The target is a helix-turn-helix protein resembling the XRE family, and the sequence used here may cover just one domain. Its binding site combines strands near the C-terminus with a neighbouring patch of helices and loops.

Target sequence: MLRIKEIAKEKGIALNDLANTLGITYQALNARIVGNPSLKVLIELANALDVDVRELIVPTKETTNKGRVLYMKNDAGDLIECGVWYEKS

The starting design is a 90-residue minibinder: SLKLREKIVREFLRALEVAKEVIKKHNPSQIEIFLSFENVSKEDLDWFKKEWEKILEKRFGKGFKVEKAEQEIDYERGIIYPKIIFPANN

In silico complex, binder last:
């Protein structure tokens, strides 16, 4: 499962403009989106969308929560991170 | 030095109090507490390696169920990375 359409929408990039950036037709782009592109093609897509290649792939293991940062004051009075906590799903 | 060792314990206890407030307010599924301490002498690194588990058992286990205690020591940089993981439902 590839998140190319979702990321393009989030970044305000029209798919036709993405195809132009890659130097391919819209039909060729769409074949990559719905098919099984090579790692090289995935890297090209990630670069064109300005994201890490890992963001193109739907996680195969379920992620239960995002961590929320805990803060405390240290002895110098600075606010520092001291942990992370997770909401119940 | 005794000052650094006392600082490590004191700052971890502060972090634990923050965790208690989060438990009351948000009832989380898990909390991780971690700090780092830099510019630690070799003598204090040796102390930390030998004593940290005893400190965790003595000071933190009372009233909290520790799921996992971790530590990492960077001997080249003189840095320690103590970490505690526990379920927040107790």
């Amino acid at each position: 499962m590839l998140r190319i359409k979702e990321i393009a929408k989030e970044k305000g990039i029209a798919l036709n403009d993405l195809a132009n950036t890659l130097g391919i037709t819209y039909q060729a782009l769409n074949a990559r989106i719905v098919g099984n592109p090579s790692l090289k093609v995935l890297i090209e897509l990630a670069n064109a969308l300005d994201v890490d290649v890992r963001e193109l792939i739907v996680p195969t293991k379920e992620t239960t929560n995002k961590g929320r940062v805990l803060y405390m004051k240290n002895d110098a009075g600075d606010l520092i991170e001291c942990g992370v906590w997770y909401e119940k799903s | 030095s005794l000052k650094l060792r006392e600082k490590i314990v004191r700052e971890f206890l502060r972090a634990l109090e923050v965790a208690k407030e989060v438990i009351k307010k948000h009832n989380p599924s898990q909390i991780e507490i971690f700090l780092s301490f830099e510019n630690v002498s070799k003598e204090d690194l040796d102390w930390f390696k030998k004593e940290w588990e005893k400190i965790l058992e003595k000071r933190f286990g009372k009233g909290f169920k520790v799921e996992k205690a971790e530590q990492e020591i960077d001997y080249e940089r003189g840095i320690i990375y103590p970490k505690i993981i526990f379920p927040a439902n107790n």

All structures and outcomes here are computed, and none has been checked by experiment. Each variant is built on the best design so far, called the baseline, and compared with it.

The first change is S29->W, in the binder's first strand. The serine pairs backbone to backbone with target Y86, hydrogen bonds to the main chain of Y86 and E87, and touches K88. The prediction is essentially unchanged. Tryptophan keeps the pairing and lies against target Y86 and K88, so packing may offset the lost hydrogen bonds.

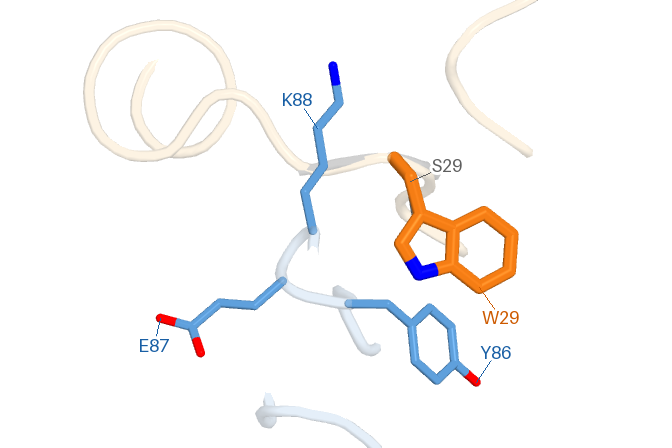
S29->W, with the old side chain in gray, the new one in orange, and target Y86, E87 and K88 in blue. These views use one predicted model apiece and draw its polar contacts as dashes; the discussion ignores those that don't recur across predictions.

Q30->N shortens the next binder residue, whose backbone also pairs with target Y86. Neither a gain nor a loss is predicted. Asparagine touches Y86 and preserves the backbone bond, which probably matters more than side-chain length in this pose.

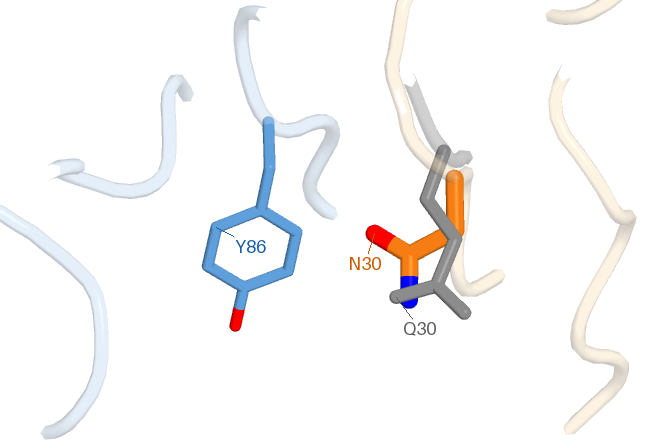
Q30->N beside target Y86.

In the binder's first helix, E11->D is combined with R14->Y. Both original residues touch target M72. E11 sits near the like-charged target D75, while R14 forms a salt bridge with D75 and a hydrogen bond to the backbone of target K73. The variant comes out level with the baseline. Both new residues still reach M72, but tyrosine drops the arginine's polar bonds, suggesting that these are dispensable here.

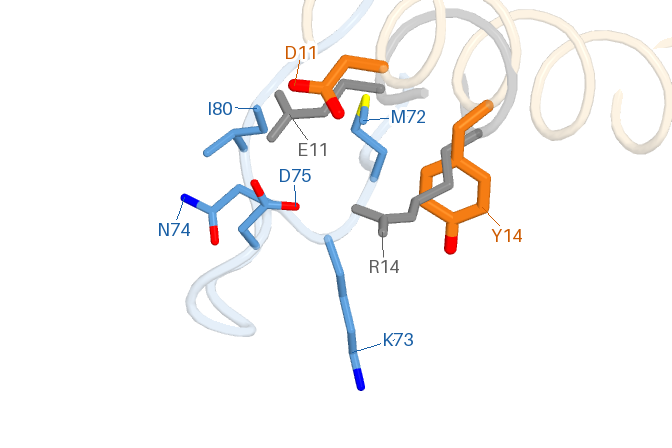
E11->D and R14->Y near target M72, K73 and D75.

S29->I and F34->I alter the first strand together. Binder S29 contacts target Y86 through K88, and F34 rests on target G83 and V84 while pairing with the backbone of C82. The predicted effect is neutral. I29 trades serine's extra hydrogen bonds for packing, and I34 loses the ring's contacts. Both keep their backbone pairing, which may explain the tolerance.

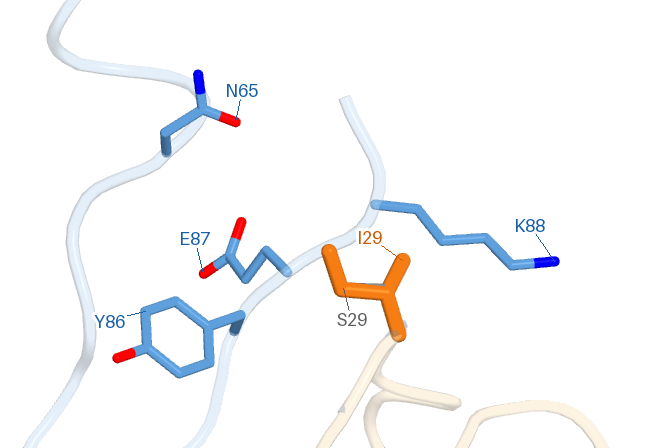
S29->I beside target Y86, E87 and K88.

The next variant joins N27->W, at a binder loop residue that grazes target K88, with E32->I in the first strand. The glutamate pairs with the backbone of target V84 and leans on V84 and Y86. The result is a predicted gain, and both changes enter the baseline. W27 now rests against K88, while I32 keeps its V84 contacts. Binder I31 also reaches target W85, and F34 packs against target E81 and C82. Isoleucine's preference for strands and tryptophan's broad surface could each help, but their contributions cannot be separated.

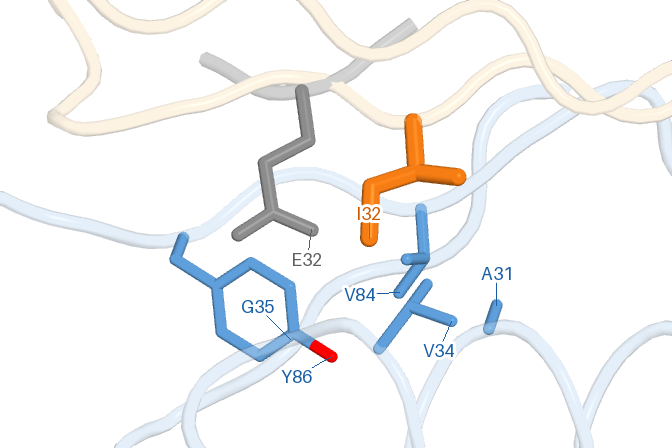
E32->I with target V34, V84 and Y86.

I33->L moves the branch point of a first-strand side chain that only brushes target C82 and G83. It makes no appreciable difference to the prediction. Leucine remains at the fringe of those residues and target L70, so either hydrophobic shape seems acceptable.

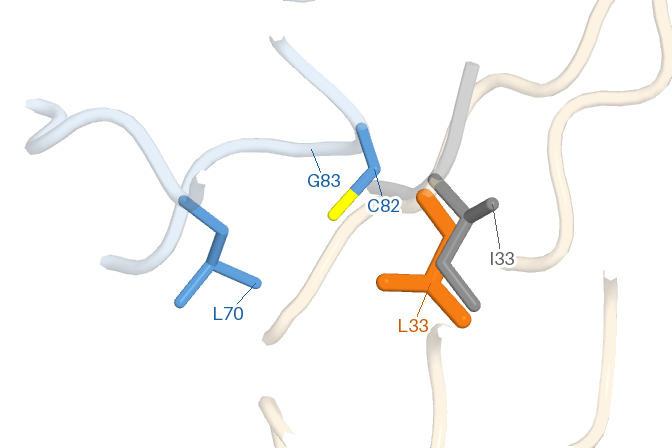
I33->L near target L70, C82 and G83.

R14->F in the first helix comes with I79->W in the third strand. The arginine contacts target M72, K73 and D75, and the isoleucine lies against target Y26 and Q27. A large predicted loss follows, and the binder cannot be placed reliably. Since tyrosine is tolerated at position 14 in an earlier variant, the bulk at 79 is a reasonable suspect, though neither change is tested alone.

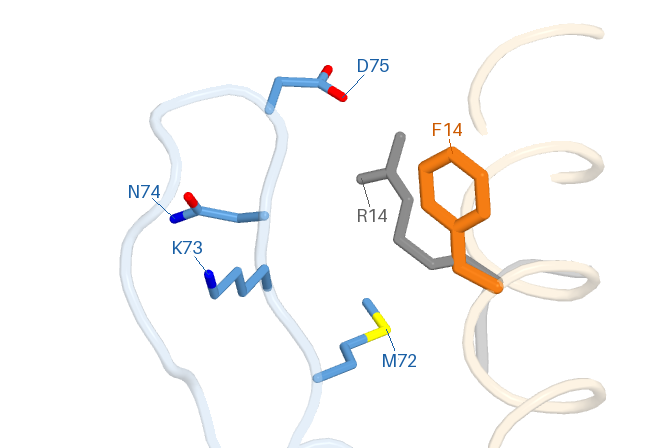
R14->F overlaid on the baseline pose, near target M72, K73 and D75.

S36->E adds a charge to the first strand, where serine makes only glancing contact with target Q27. This gives a predicted loss. Glutamate skims target N16 and T25 through Q27 without finding a firm partner. Elsewhere, binder R77 gains a salt bridge to target D17, but binder R14, W27 and Q30 lose packing, so the cost may be spread across the interface.

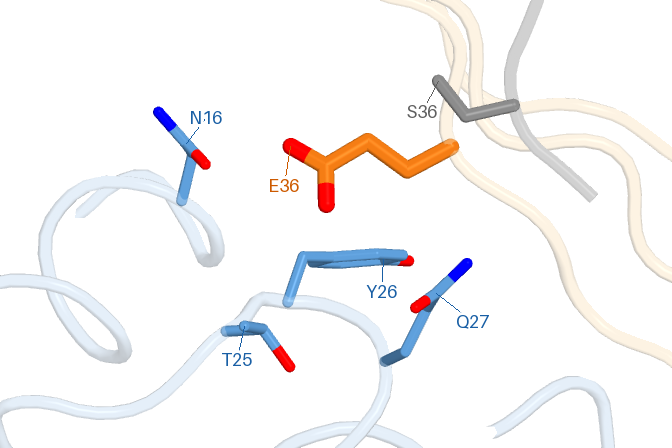
S36->E near target N16, T25, Y26 and Q27.

S29->Y is paired with Y81->M, replacing the serine beside target Y86 through K88 and a third-strand tyrosine that touches target N30. The predicted loss is large. With no dependable pose, the contacts cannot say which change is responsible.

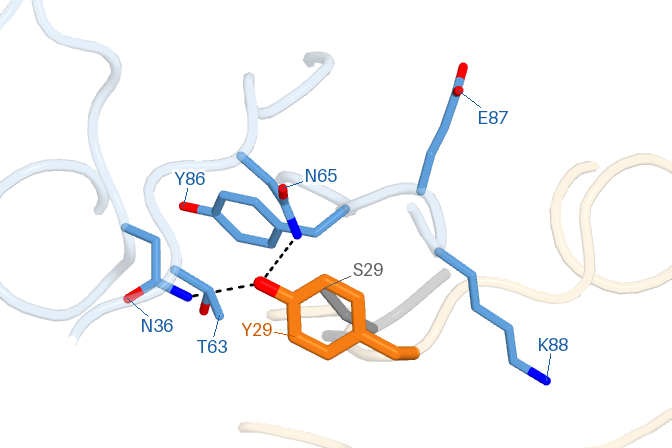
S29->Y with target N36, Y86, E87 and K88.

On its own, S29->Y again removes the serine that hydrogen bonds to the main chain of target Y86 and E87. The outcome is a predicted loss, milder than the pair's, which suggests that Y81->M adds harm there. Tyrosine keeps the strand pairing and packs along target Y86 through K88, but binder W27 and F34 lose their recently gained contacts. Bulk alone is a poor explanation, because tryptophan and isoleucine are tolerated at 29 in the starting design. Competition with the newer W27 for target K88 is one possibility.

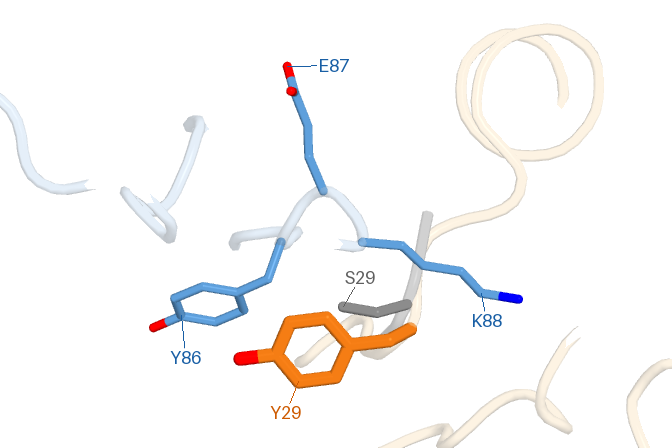
S29->Y beside target Y86, E87 and K88.

Another variant combines A15->S with S29->Y. The alanine, in the first helix, sits against target C82, while S29 bonds to the target's backbone at Y86 and E87. Together they bring a large predicted loss and leave the pose uncertain. The drop exceeds that of S29->Y alone, pointing to an added cost at position 15.

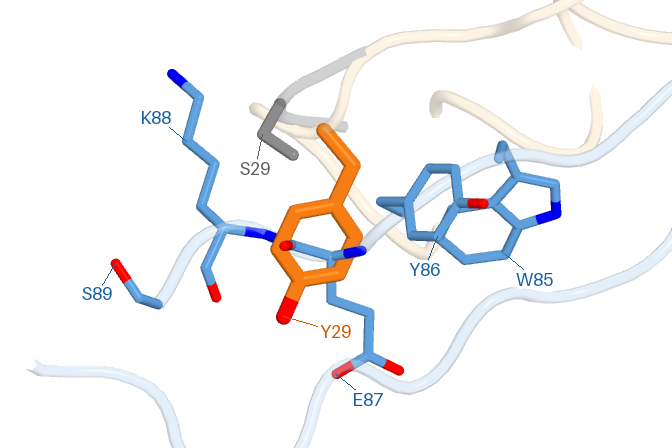
S29->Y overlaid on the baseline pose, beside target W85 through S89.

A15->S with Y81->M alters the binder residues that touch target C82 and N30, respectively. Here too the prediction is a large loss. No trustworthy pose emerges, and this pair alone cannot apportion the damage.

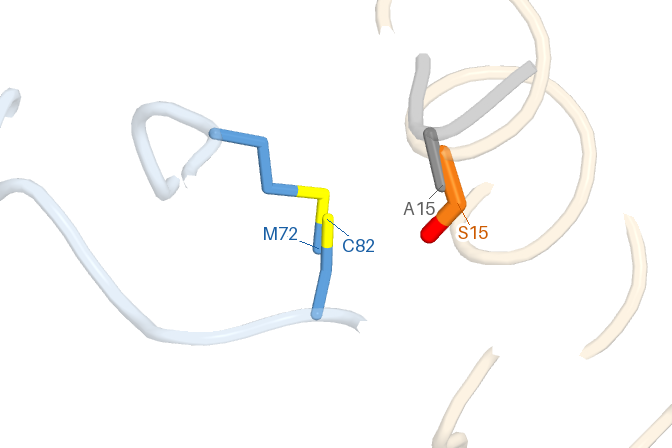
A15->S near target M72 and C82.

A15->S by itself adds just a hydroxyl to the small side chain facing target C82. That is enough for a large predicted loss. Serine still touches C82, but binder L35 leaves target M72, and binder K83 loses a hydrogen bond to the backbone of target V34. A hydroxyl is probably costly to bury in this nonpolar spot, and serine also favors helices less than alanine does. Either reason fits every variant carrying this change.

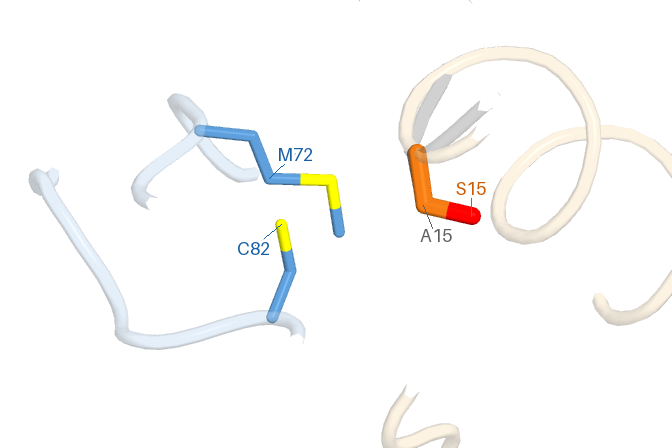
A15->S alongside target M72 and C82.

P82->F replaces a third-strand proline that has no lasting contact with the target. The variant shows a large predicted gain and becomes the baseline. Phenylalanine itself only grazes target L39, but the whole binder shifts. Binder Q30 now hydrogen bonds to target N36, I32 moves its packing from target V84 to I57, and E11 regains target M72, while W27 lets go of target K88. Proline restricts the backbone and lacks the amide hydrogen used in strand pairing, so removing it may let the sheet settle into a better fit.

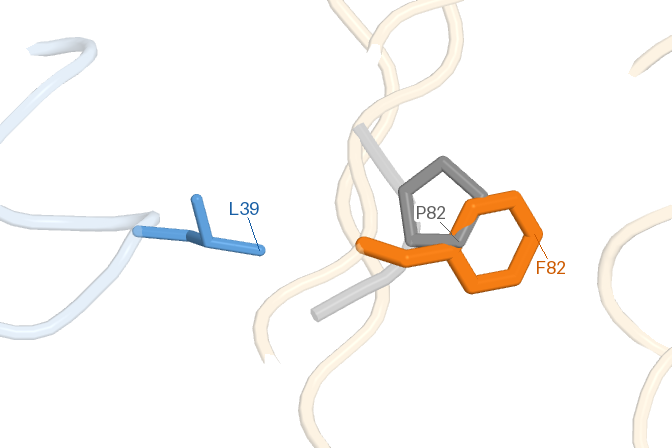
P82->F near target L39.

Q30->N returns on this baseline, where the glutamine bonds to target N36 as well as pairing with and touching Y86. This time it produces a large predicted loss. Asparagine retains only the backbone bond, and binder I32 slips from target I57 back to V84. The shorter side chain probably cannot reach N36, showing how a change that is neutral in one pose can be costly in another.

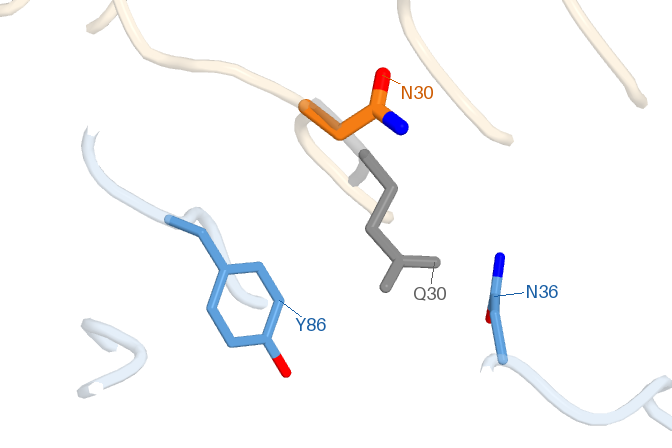
Q30->N with target N36 and Y86.

F82->H puts a more polar ring where the binder's phenylalanine lightly brushes target L39. The prediction holds steady, and the baseline keeps F82. Histidine has similarly little contact with L39, supporting the idea that the earlier gain owes more to removing proline than to hydrophobic packing.

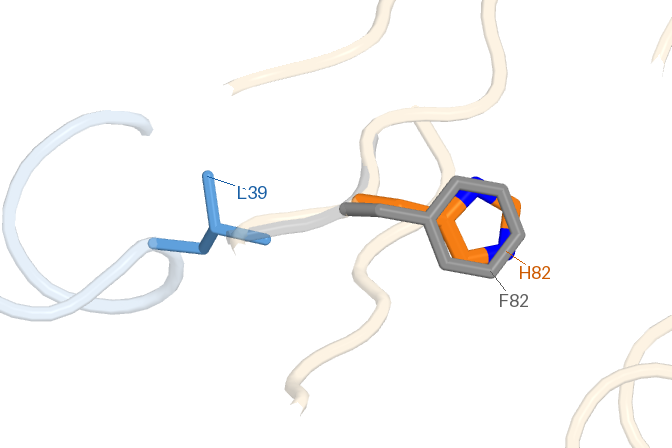
F82->H near target L39.

I33->V and Y81->W change the first and third strands together. Binder I33 is at the edge of target L70, C82 and G83, while Y81 nestles against target L39, V53 and R54 and hydrogen bonds to the V53 backbone. A large loss is predicted. Valine stays peripheral. Tryptophan adds contact with target I57 but lacks the hydrogen bond, and binder I79 separates from target D52. Losing the tyrosine hydroxyl is a plausible cause, although valine could also weaken the binder's own packing.

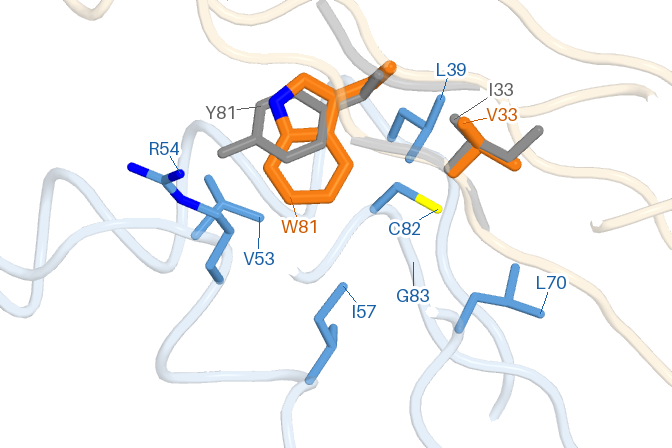
Y81->W and I33->V with target L39, V53, R54, I57, L70, C82 and G83.

The best design overall carries N27->W, E32->I and P82->F, with a large predicted gain over the start and a confidently modelled interface.

Its sequence is: SLKLREKIVREFLRALEVAKEVIKKHWPSQIIIFLSFENVSKEDLDWFKKEWEKILEKRFGKGFKVEKAEQEIDYERGIIYFKIIFPANN

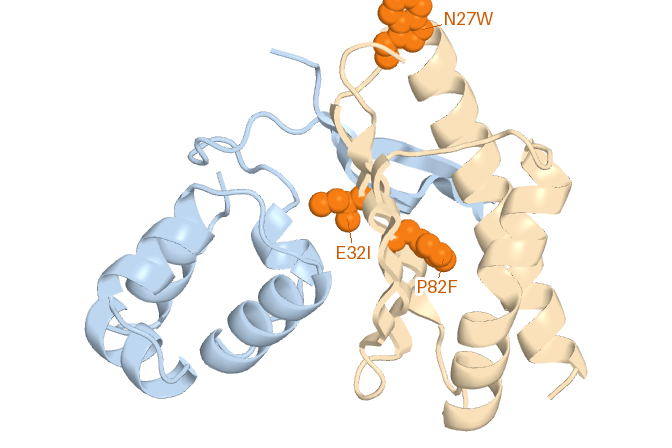
The final complex, with the target in pale blue, the binder in pale orange and the side chains that differ from the start as orange spheres.

Against this target, the predictions favor a binder strand that pairs with the backbone of target C82, V84 and Y86 through positions 29, 30, 32 and 34. In the final pose, position 30 needs glutamine's reach to target N36. Serine suits 29, and the hydrophobic I32 and F34 cover target I57. Isoleucine at 32 is supported only together with tryptophan at 27. On the binder's first helix, small, nonpolar A15 fits against target C82, V18 and V22 cover target L70, M72 and W85, and R10 and R14 meet target D75, though the R14 salt bridge appears optional in the starting design.

The predictions also favor a third strand with no proline at 82, where phenylalanine and histidine serve about equally. Beside it, tyrosine at 81 offers both a ring for target L39, V53 and R54 and a hydrogen bond to the target backbone, while binder R77 and K83 add polar links to target N47 and N36. The changes to avoid are serine at 15, glutamate at 36, tyrosine at 29 alongside W27, and a shorter side chain at 30 once it reaches target N36. Replacing binder I79 or Y81 also looks risky, although those predicted losses come only from paired changes.